# A nanobody against a PaaX-like C-terminal domain

The surface this nanobody covers belongs to a PaaX-like C-terminal domain-containing protein from Streptomyces. It consists mostly of loops, with a few helical residues, and presents prolines and aromatic rings among acidic and small polar side chains.

Target sequence: MVRYLRFFFEAGVDTPLWPEDMDSEYGYPCDLERLPISPALRAELARLSTWYQSSIDWEYPPNPSPWTGLEQQLFKEQAHTALESLRDELGAEWKVRDESLL

Starting nanobody: QVQLQESGGGLVQAGGSLRLSCAASGRSLRRYDMGWFRQAPGKEREFVAAVFSSGINTYNADSVKGRFTISRDNAKNTVSLQMNSLKPEDTAVYYCAAWRLDVVLGETEVYWGQGTQVTVSS

This is the structural model for those sequences.
Amino acid sequence: MVRYLRFFFEAGVDTPLWPEDMDSEYGYPCDLERLPISPALRAELARLSTWYQSSIDWEYPPNPSPWTGLEQQLFKEQAHTALESLRDELGAEWKVRDESLL
Amino acid sequence: QVQLQESGGGLVQAGGSLRLSCAASGRSLRRYDMGWFRQAPGKEREFVAAVFSSGINTYNADSVKGRFTISRDNAKNTVSLQMNSLKPEDTAVYYCAAWRLDVVLGETEVYWGQGTQVTVSS
């Protein structure tokens, strides 16, 4: 049986990993300790989520991101690397849909 | 194109409550953050509250924290603002907005409603 996850970053949320359903046994968003992934990858996903929060102008959220073009590119590259590591660690029993739009 | 229509504004006494609603049409906003902004005469438009795309997280401006509650219903494509303990300083035109940050381009796609008047009397 293949299990599905969604990958996207959200304002105010400390992980980019989400189940398909809100009543998932893995949590909404996912509790990363319930997934078969390494502590190093859990830490990396948390780091990226924290970094993502700085992309938002918290005084006026619809404003353009305060990130520079370099910061945008670096975040995109590191998020894609983390997604590939996630797919590798989870293996064939899992499918991760990239909804991050990066 | 997305069109936003506010409703629920009006005149209310201080200490009272109002519920604003914003209906969106044109397409689904499930990937958009939504929120409320307000503009009093002679002042710049200011942020009031946001509910982010998943619906689990909200963020309120300090001036309304504890008094206003934002919520969204993606099935009905609506966002609402419950305003309690209203003060004369809350008098303003309230605007609904939907926005989506494009992190790759560093740009934000934003849609605005036409506004609804809220007047809080002493």

All structures and binding effects described here come from computation rather than measurement. Numbering is sequential along each chain, not by an antibody scheme. Every swap is made in the binder, starting from the best design so far, called the parent.

## Trial 1: R30H and S54L

Binder Arg30, in CDR1, lies near the like-charged target Arg6. Ser54, in CDR2, hydrogen-bonds to target Glu10 through side chain and backbone and rests against Trp18. The pair is classified as reducing predicted affinity.

His30 finds no steady partner. Leu54 meets target Phe8 and keeps the backbone bond, but lacks a hydroxyl for Glu10, which probably explains the loss.

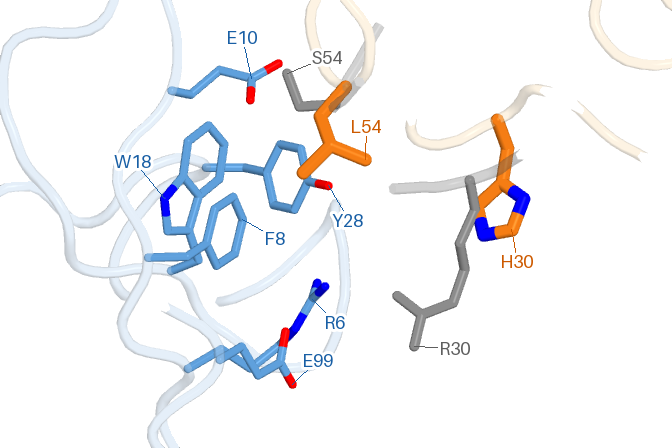
R30H and S54L, with old side chains gray, new ones orange, and target Arg6, Phe8, Glu10 and Trp18 blue. These views use one predicted model apiece and draw its polar contacts as dashes; the text goes by what most predictions agree on, which may be fewer bonds.

## Trial 2: S53A

Ser53, in CDR2, also hydrogen-bonds to target Glu10. Modelled in complex, the S53A variant appears to bind more strongly, and it becomes the parent.

Ala53 only grazes Glu10. This hydrogen bond seems dispensable, though the contacts do not explain the gain.

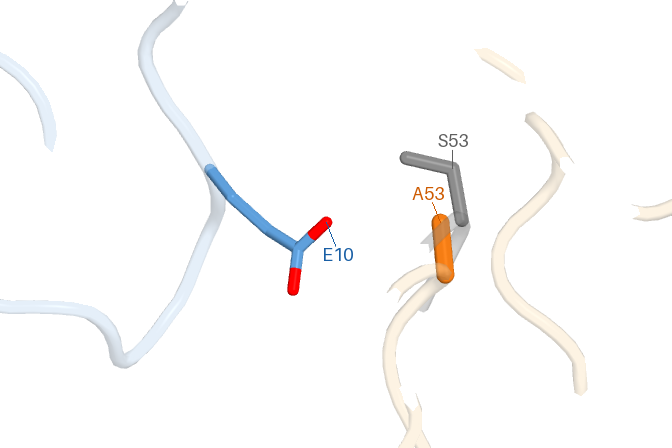
S53A beside target Glu10.

## Trial 3: I56G and L101N

Binder Ile56, in CDR2, nestles among target Val13, Trp18, Tyr28 and Pro29. Binder Leu101, in CDR3, touches target Ser55 and Ser65. For these swaps the computed verdict is neutral, and the parent stays.

Both positions give up packing, while the backbones of binder Gly55 and Gly56 gain hydrogen bonds to target Glu10, and Gly55 another to Tyr28. The new bonds may offset the loss.

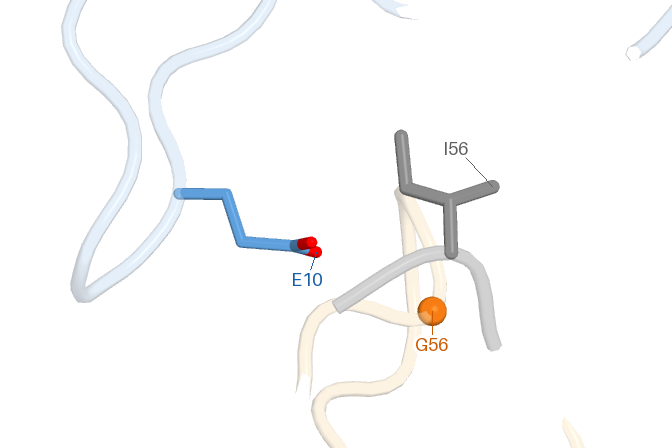
I56G near target Glu10, with the old binder laid onto the new pose.

## Trial 4: V103Y

Val103, in CDR3, sits against target Tyr52, Trp67 and Leu102. Compared with the parent, V103Y is predicted to bind worse.

Tyrosine keeps the first two partners and trades Leu102 for Phe75, while binder Val104 and Gly106 lose contacts. The larger ring plausibly displaces the loop.

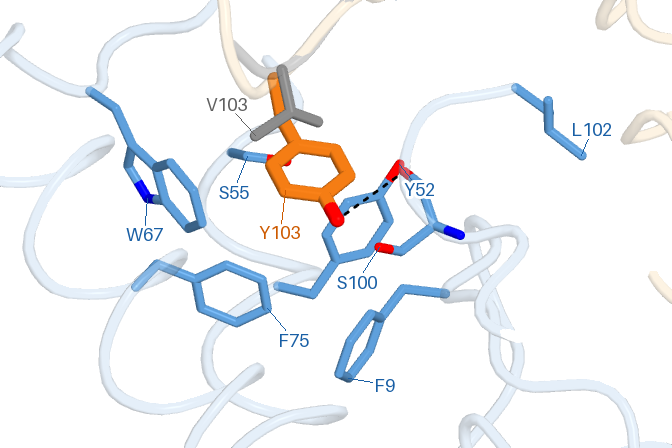
V103Y among target Tyr52, Trp67, Phe75 and Leu102.

## Trial 5: V104T and L105R

Further along CDR3, Val104 touches target Leu102, and Leu105 brushes target Gln72. Introducing both swaps raises predicted affinity, and both are carried forward.

Thr104 retains Leu102 and adds target Lys76, while Arg105 remains peripheral. Polar side chains may suit this edge of the interface, but neither swap can be credited alone.

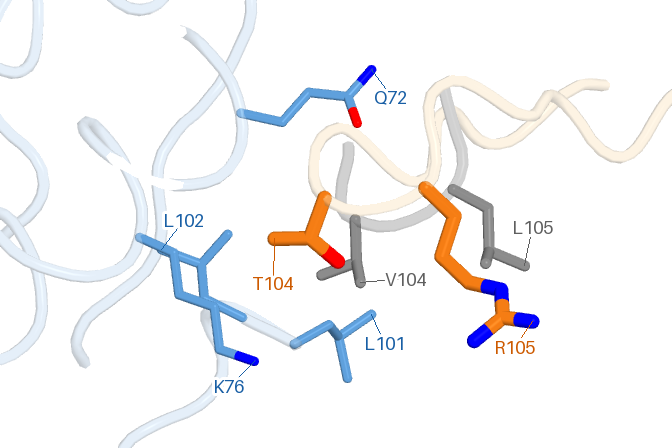
V104T and L105R near target Gln72, Lys76, Leu101 and Leu102.

## Trial 6: F52T and Y59K

In CDR2, Phe52 lies against target Glu10, Ala11 and Trp58, and binder Tyr59 leans on the same tryptophan. The prediction classes this pair as strongly affinity-reducing.

Thr52 hydrogen-bonds to Glu10 but leaves Ala11 and Trp58, and Lys59 scarcely reaches Trp58. Stripping both rings from the tryptophan is the likely cost.

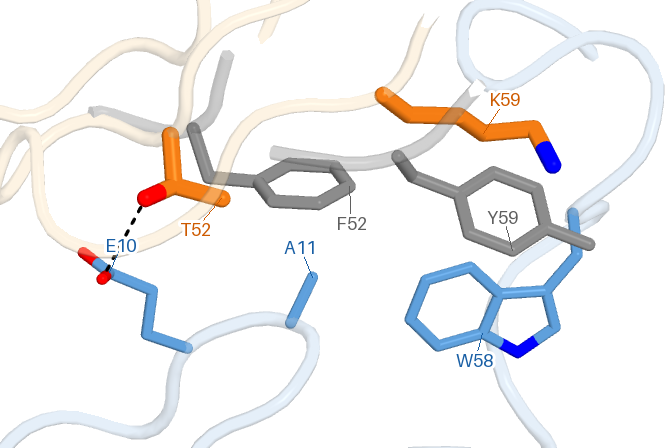
F52T and Y59K with target Glu10, Ala11 and Trp58.

## Trial 7: I56V and N57S

Binder Ile56 contacts target Val13, Trp18, Tyr28 and Pro29, while its neighbour Asn57 touches target Gly12 and bonds to its backbone. In the modelled complex, the double variant looks a far stronger binder, and it becomes the parent.

Val56 releases only Val13, and Ser57 bonds to the backbones of both Ala11 and Gly12. Together, the shorter side chains may let CDR2 seat more comfortably against this target loop.

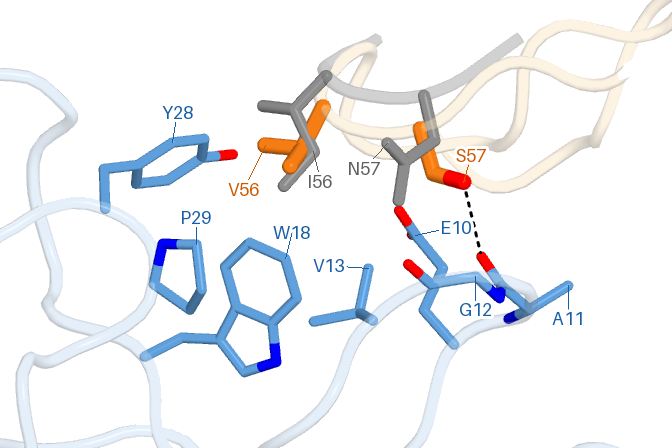
I56V and N57S with target Ala11, Gly12, Val13, Trp18, Tyr28 and Pro29.

## Trial 8: Y59L

Binder Tyr59 rests on target Trp58. Looking at Y59L, the predicted binding verdict is neutral, so tyrosine stays.

Leucine also lies against Trp58, suggesting that a nonpolar surface suffices here without a ring.

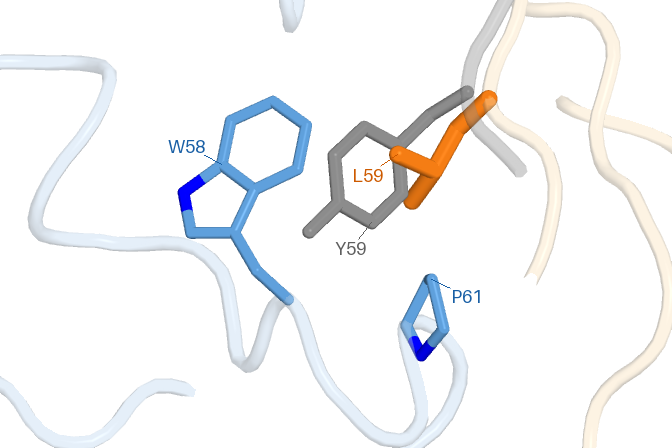
Y59L near target Trp58 and Pro61.

## Trial 9: W99Q

Trp99, in CDR3, covers target Pro61 and Pro62. Set against the parent, W99Q has far worse computed binding.

The variant cannot be placed reliably on the target, so its contacts are unknown. Prolines pair well with aromatic faces, and glutamine probably cannot replace that broad surface.

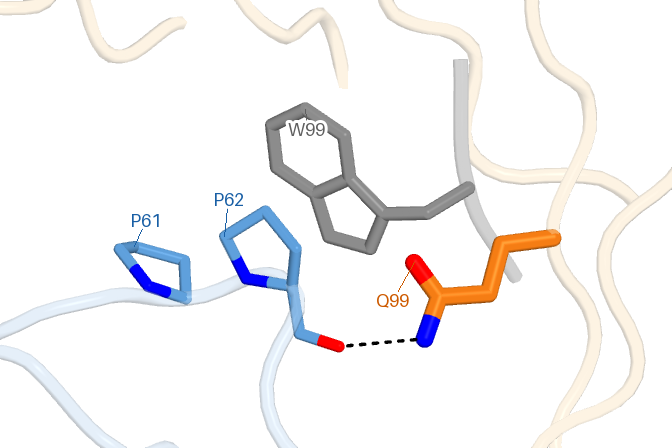
W99Q with target Pro61 and Pro62.

## Trial 10: F52R and T104S

Binder Phe52 spans target Glu10, Ala11 and Trp58. In this parent, Thr104 only skims target Gln72 and Leu101. Introducing the two swaps sharply lowers expected affinity.

Arg52 keeps all three partners and Ser104 touches target Leu102, so lost contacts are no explanation. A flexible, charged chain may be a poor substitute for the ring.

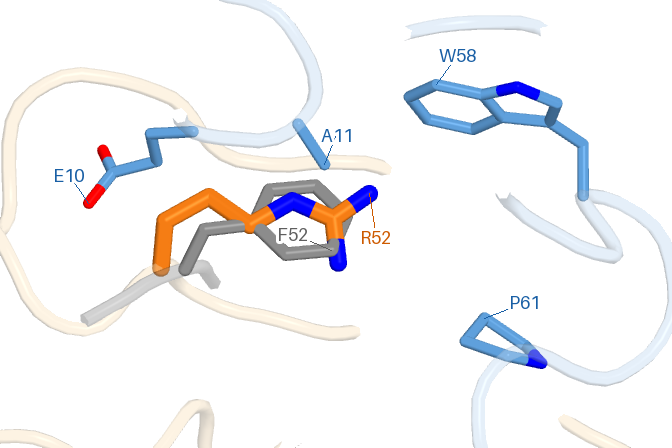
F52R among target Glu10, Ala11, Trp58 and Pro61.

## Trial 11: S54N

Binder Ser54 holds target Glu10 by hydroxyl and backbone, beside Trp18. S54N is classified as greatly reducing predicted affinity.

Asparagine keeps the backbone bond but loses the side-chain bond and the Trp18 contact. Polarity alone seems insufficient, and serine's short reach probably matters.

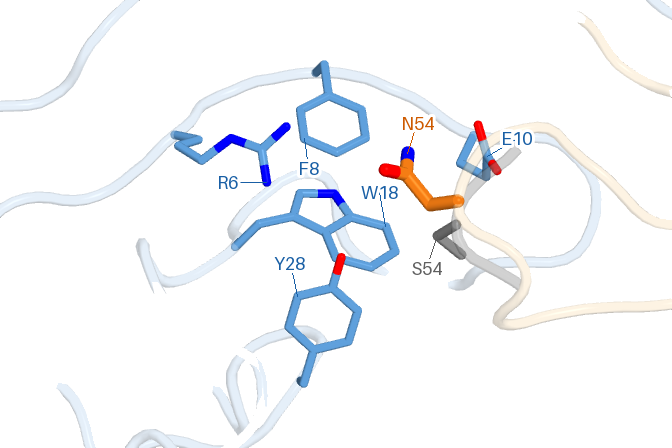
S54N near target Phe8, Glu10, Trp18 and Tyr28.

## Trial 12: V56L and W99F

Binder Val56 meets target Trp18, Tyr28 and Pro29, and binder Trp99 meets target Pro61 and Pro62. Modelled with the target, this variant appears to be a much weaker binder.

Both replacements keep those partners, although binder Ser57 loses its bond to target Gly12. Leucine may crowd CDR2, or phenylalanine may cover the prolines less fully; the trial cannot separate the two.

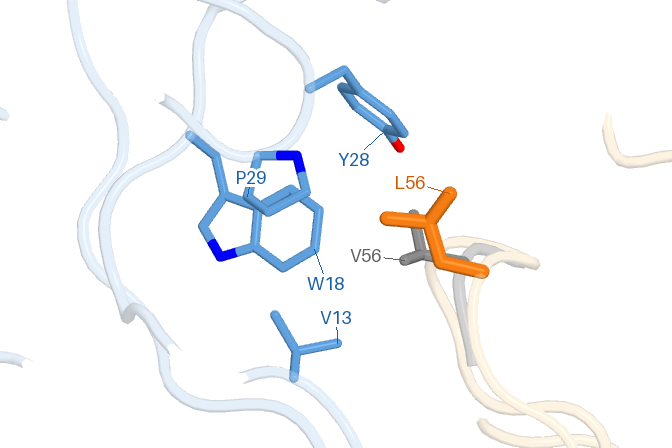
V56L among target Val13, Trp18, Tyr28 and Pro29.

## Trial 13: R30S

Binder Arg30 has no lasting target contact in this parent. For R30S the computed verdict is neutral, and the swap is not kept.

Serine likewise touches nothing steadily. This tolerance points to S54L as the likelier cause of the loss in trial 1.

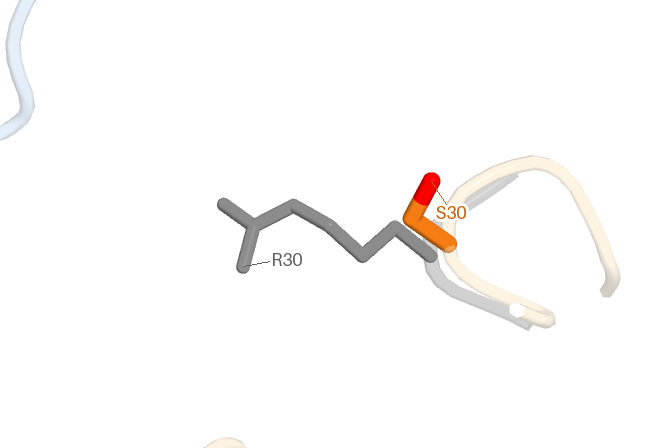
R30S, with no target residue close enough to draw.

## Trial 14: S54F and S57I

Binder Ser54 bonds to target Glu10, and binder Ser57 to the backbone of target Ala11 and Gly12. Judged against the parent, the pair is predicted to bind far worse.

Phe54 reaches target Phe8, and Ile57 touches Gly12 and Val13, but neither side chain can hydrogen-bond. Binder Val56 also leaves target Trp18 and Tyr28, suggesting that the added bulk unseats CDR2.

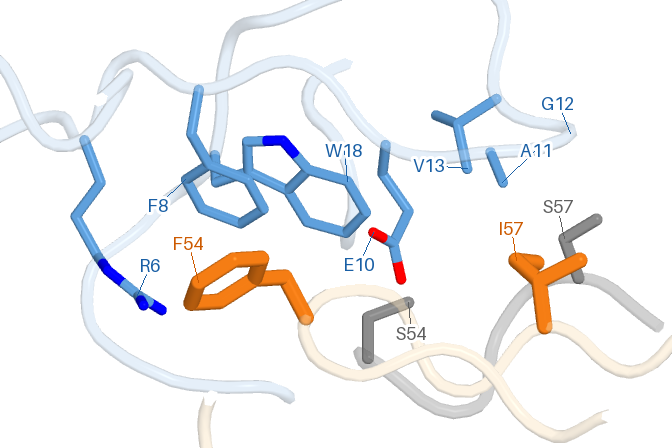
S54F and S57I with target Phe8, Glu10, Ala11, Gly12, Val13 and Trp18.

## Trial 15: F52I

Binder Phe52 bridges target Glu10 and Ala11 on one loop and Trp58 on another. Introducing F52I greatly lowers modelled affinity.

Isoleucine misses Trp58, and binder Val56 and Ser57 lose contacts too. Hydrophobicity apparently cannot replace the ring's shape and reach.

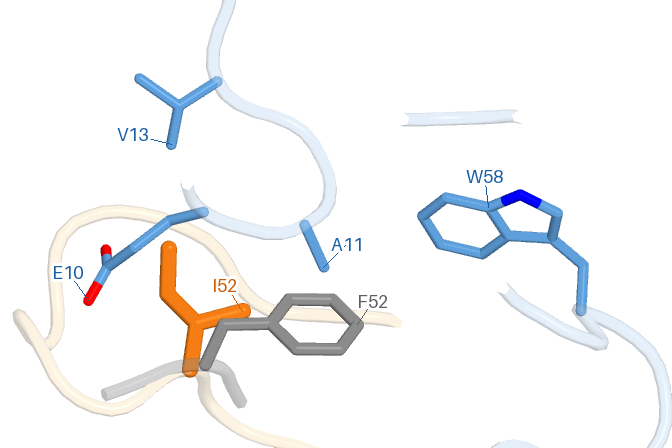
F52I near target Glu10, Ala11, Val13 and Trp58.

## Trial 16: T104V

Binder Thr104 lies at the fringe of target Gln72 and Leu101. Its reversion to valine is computed to be affinity-neutral, and threonine stays.

Valine regains target Leu102 without evident benefit. This hints that L105R contributed to the gain in trial 5, although the parent has since changed.

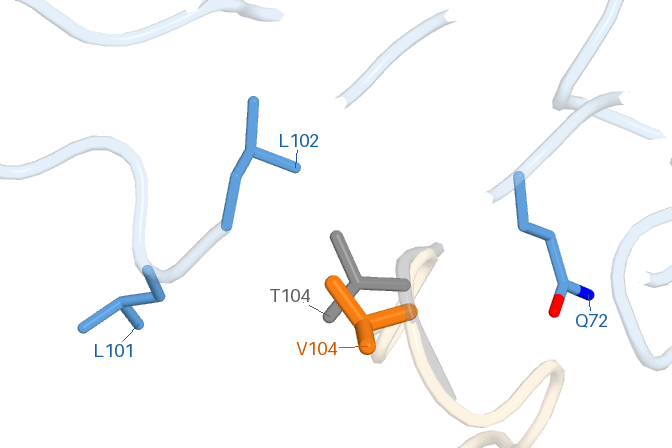
T104V beside target Gln72, Leu101 and Leu102.

## Trial 17: S54Y and G106Q

Binder Ser54 engages target Glu10 and Trp18, while Gly106, in CDR3, lightly contacts target Pro64 and Gln72. The modelled complex suggests a far weaker binder.

Gln106 gains a bond to the backbone of target Trp67. Tyr54 meets target Phe8 but forfeits Trp18 and the side-chain bond to Glu10. That echoes the other Ser54 swaps, though G106Q may share the cost.

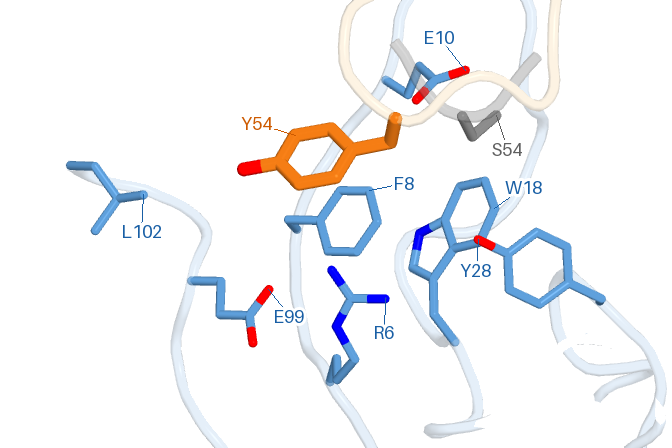
S54Y near target Arg6, Phe8, Glu10, Trp18 and Tyr28.

## Trial 18: F52R

Binder Phe52, against target Glu10, Ala11 and Trp58, now changes to arginine with no accompanying swap. The predicted verdict is strongly unfavorable.

Here arginine loses Trp58 and forms no salt bridge with Glu10, despite touching it. This swap alone could account for trial 10, and poor fit in the ring's place would explain both results.

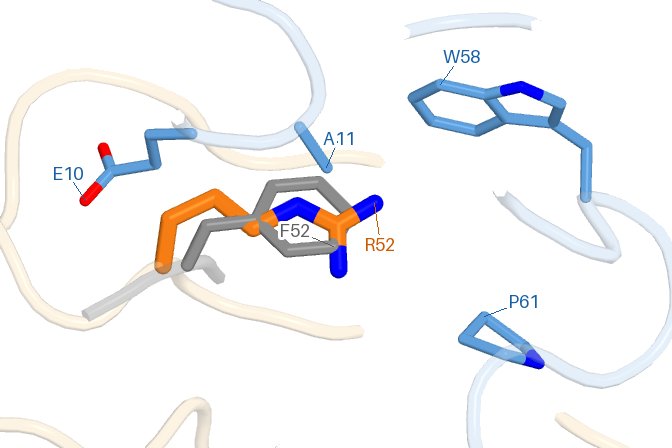
F52R with target Glu10, Ala11, Trp58 and Pro61.

## Trial 19: R31L and F52L

Arg31, in CDR1, just reaches target Glu99, and binder Phe52 contacts target Glu10, Ala11 and Trp58. Relative to the parent, computed binding is far worse.

Leu31 stays marginal. Leu52 loses Trp58, and binder Val56 and Ser57 shed contacts, as with isoleucine. The missing ring is the likely cause, and a new salt bridge from binder Arg30 to target Glu99 does not compensate.

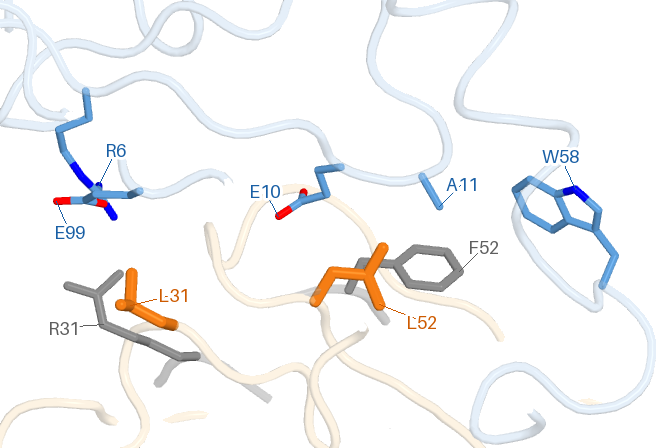
R31L and F52L with target Arg6, Glu10, Ala11, Trp58 and Glu99.

## The resulting design

The best design comes from trial 7. It carries S53A, I56V, N57S, V104T and L105R, has a confidently modelled interface, and is predicted to bind far better than the starting nanobody.

Final sequence: QVQLQESGGGLVQAGGSLRLSCAASGRSLRRYDMGWFRQAPGKEREFVAAVFASGVSTYNADSVKGRFTISRDNAKNTVSLQMNSLKPEDTAVYYCAAWRLDVTRGETEVYWGQGTQVTVSS

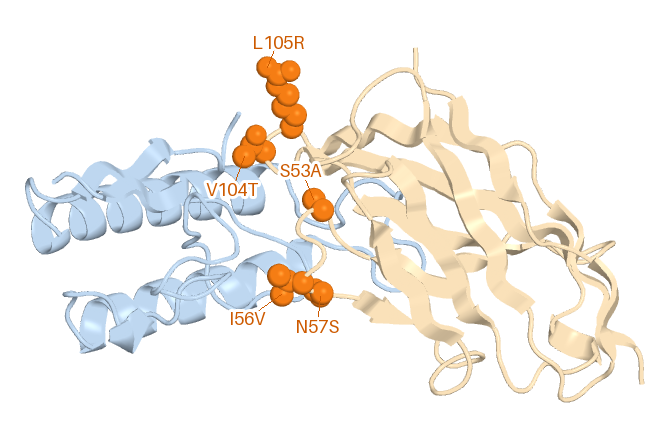
The whole final complex, with the target pale blue, the binder pale orange, and side chains that differ from the start as orange spheres.

## What this target wants from a binder

The predictions favor a compact CDR2 built around one ring, Phe52, which spans target Glu10, Ala11 and Trp58. Small hydroxyl side chains suit binder positions 54 and 57, bonding to target Glu10 and to the Ala11–Gly12 backbone respectively. Alanine is preferred to serine at 53, and valine at 56, introduced together with Ser57, fits against target Trp18, Tyr28 and Pro29.

Target Tyr60, Pro61 and Pro62 appear to call for aromatic cover, supplied by binder Trp99 and the untested framework residues Phe37 and Phe47. At binder position 103, valine suits target Tyr52 and Trp67 better than tyrosine does. There is some latitude at binder positions 30, 59 and 104, and a polar edge at 104–105 is favored as a pair.

The predictions argue against replacing Phe52 with aliphatic, polar or charged side chains, enlarging Ser54, or removing the aromatic surface of Trp99, even where a variant gains contacts elsewhere.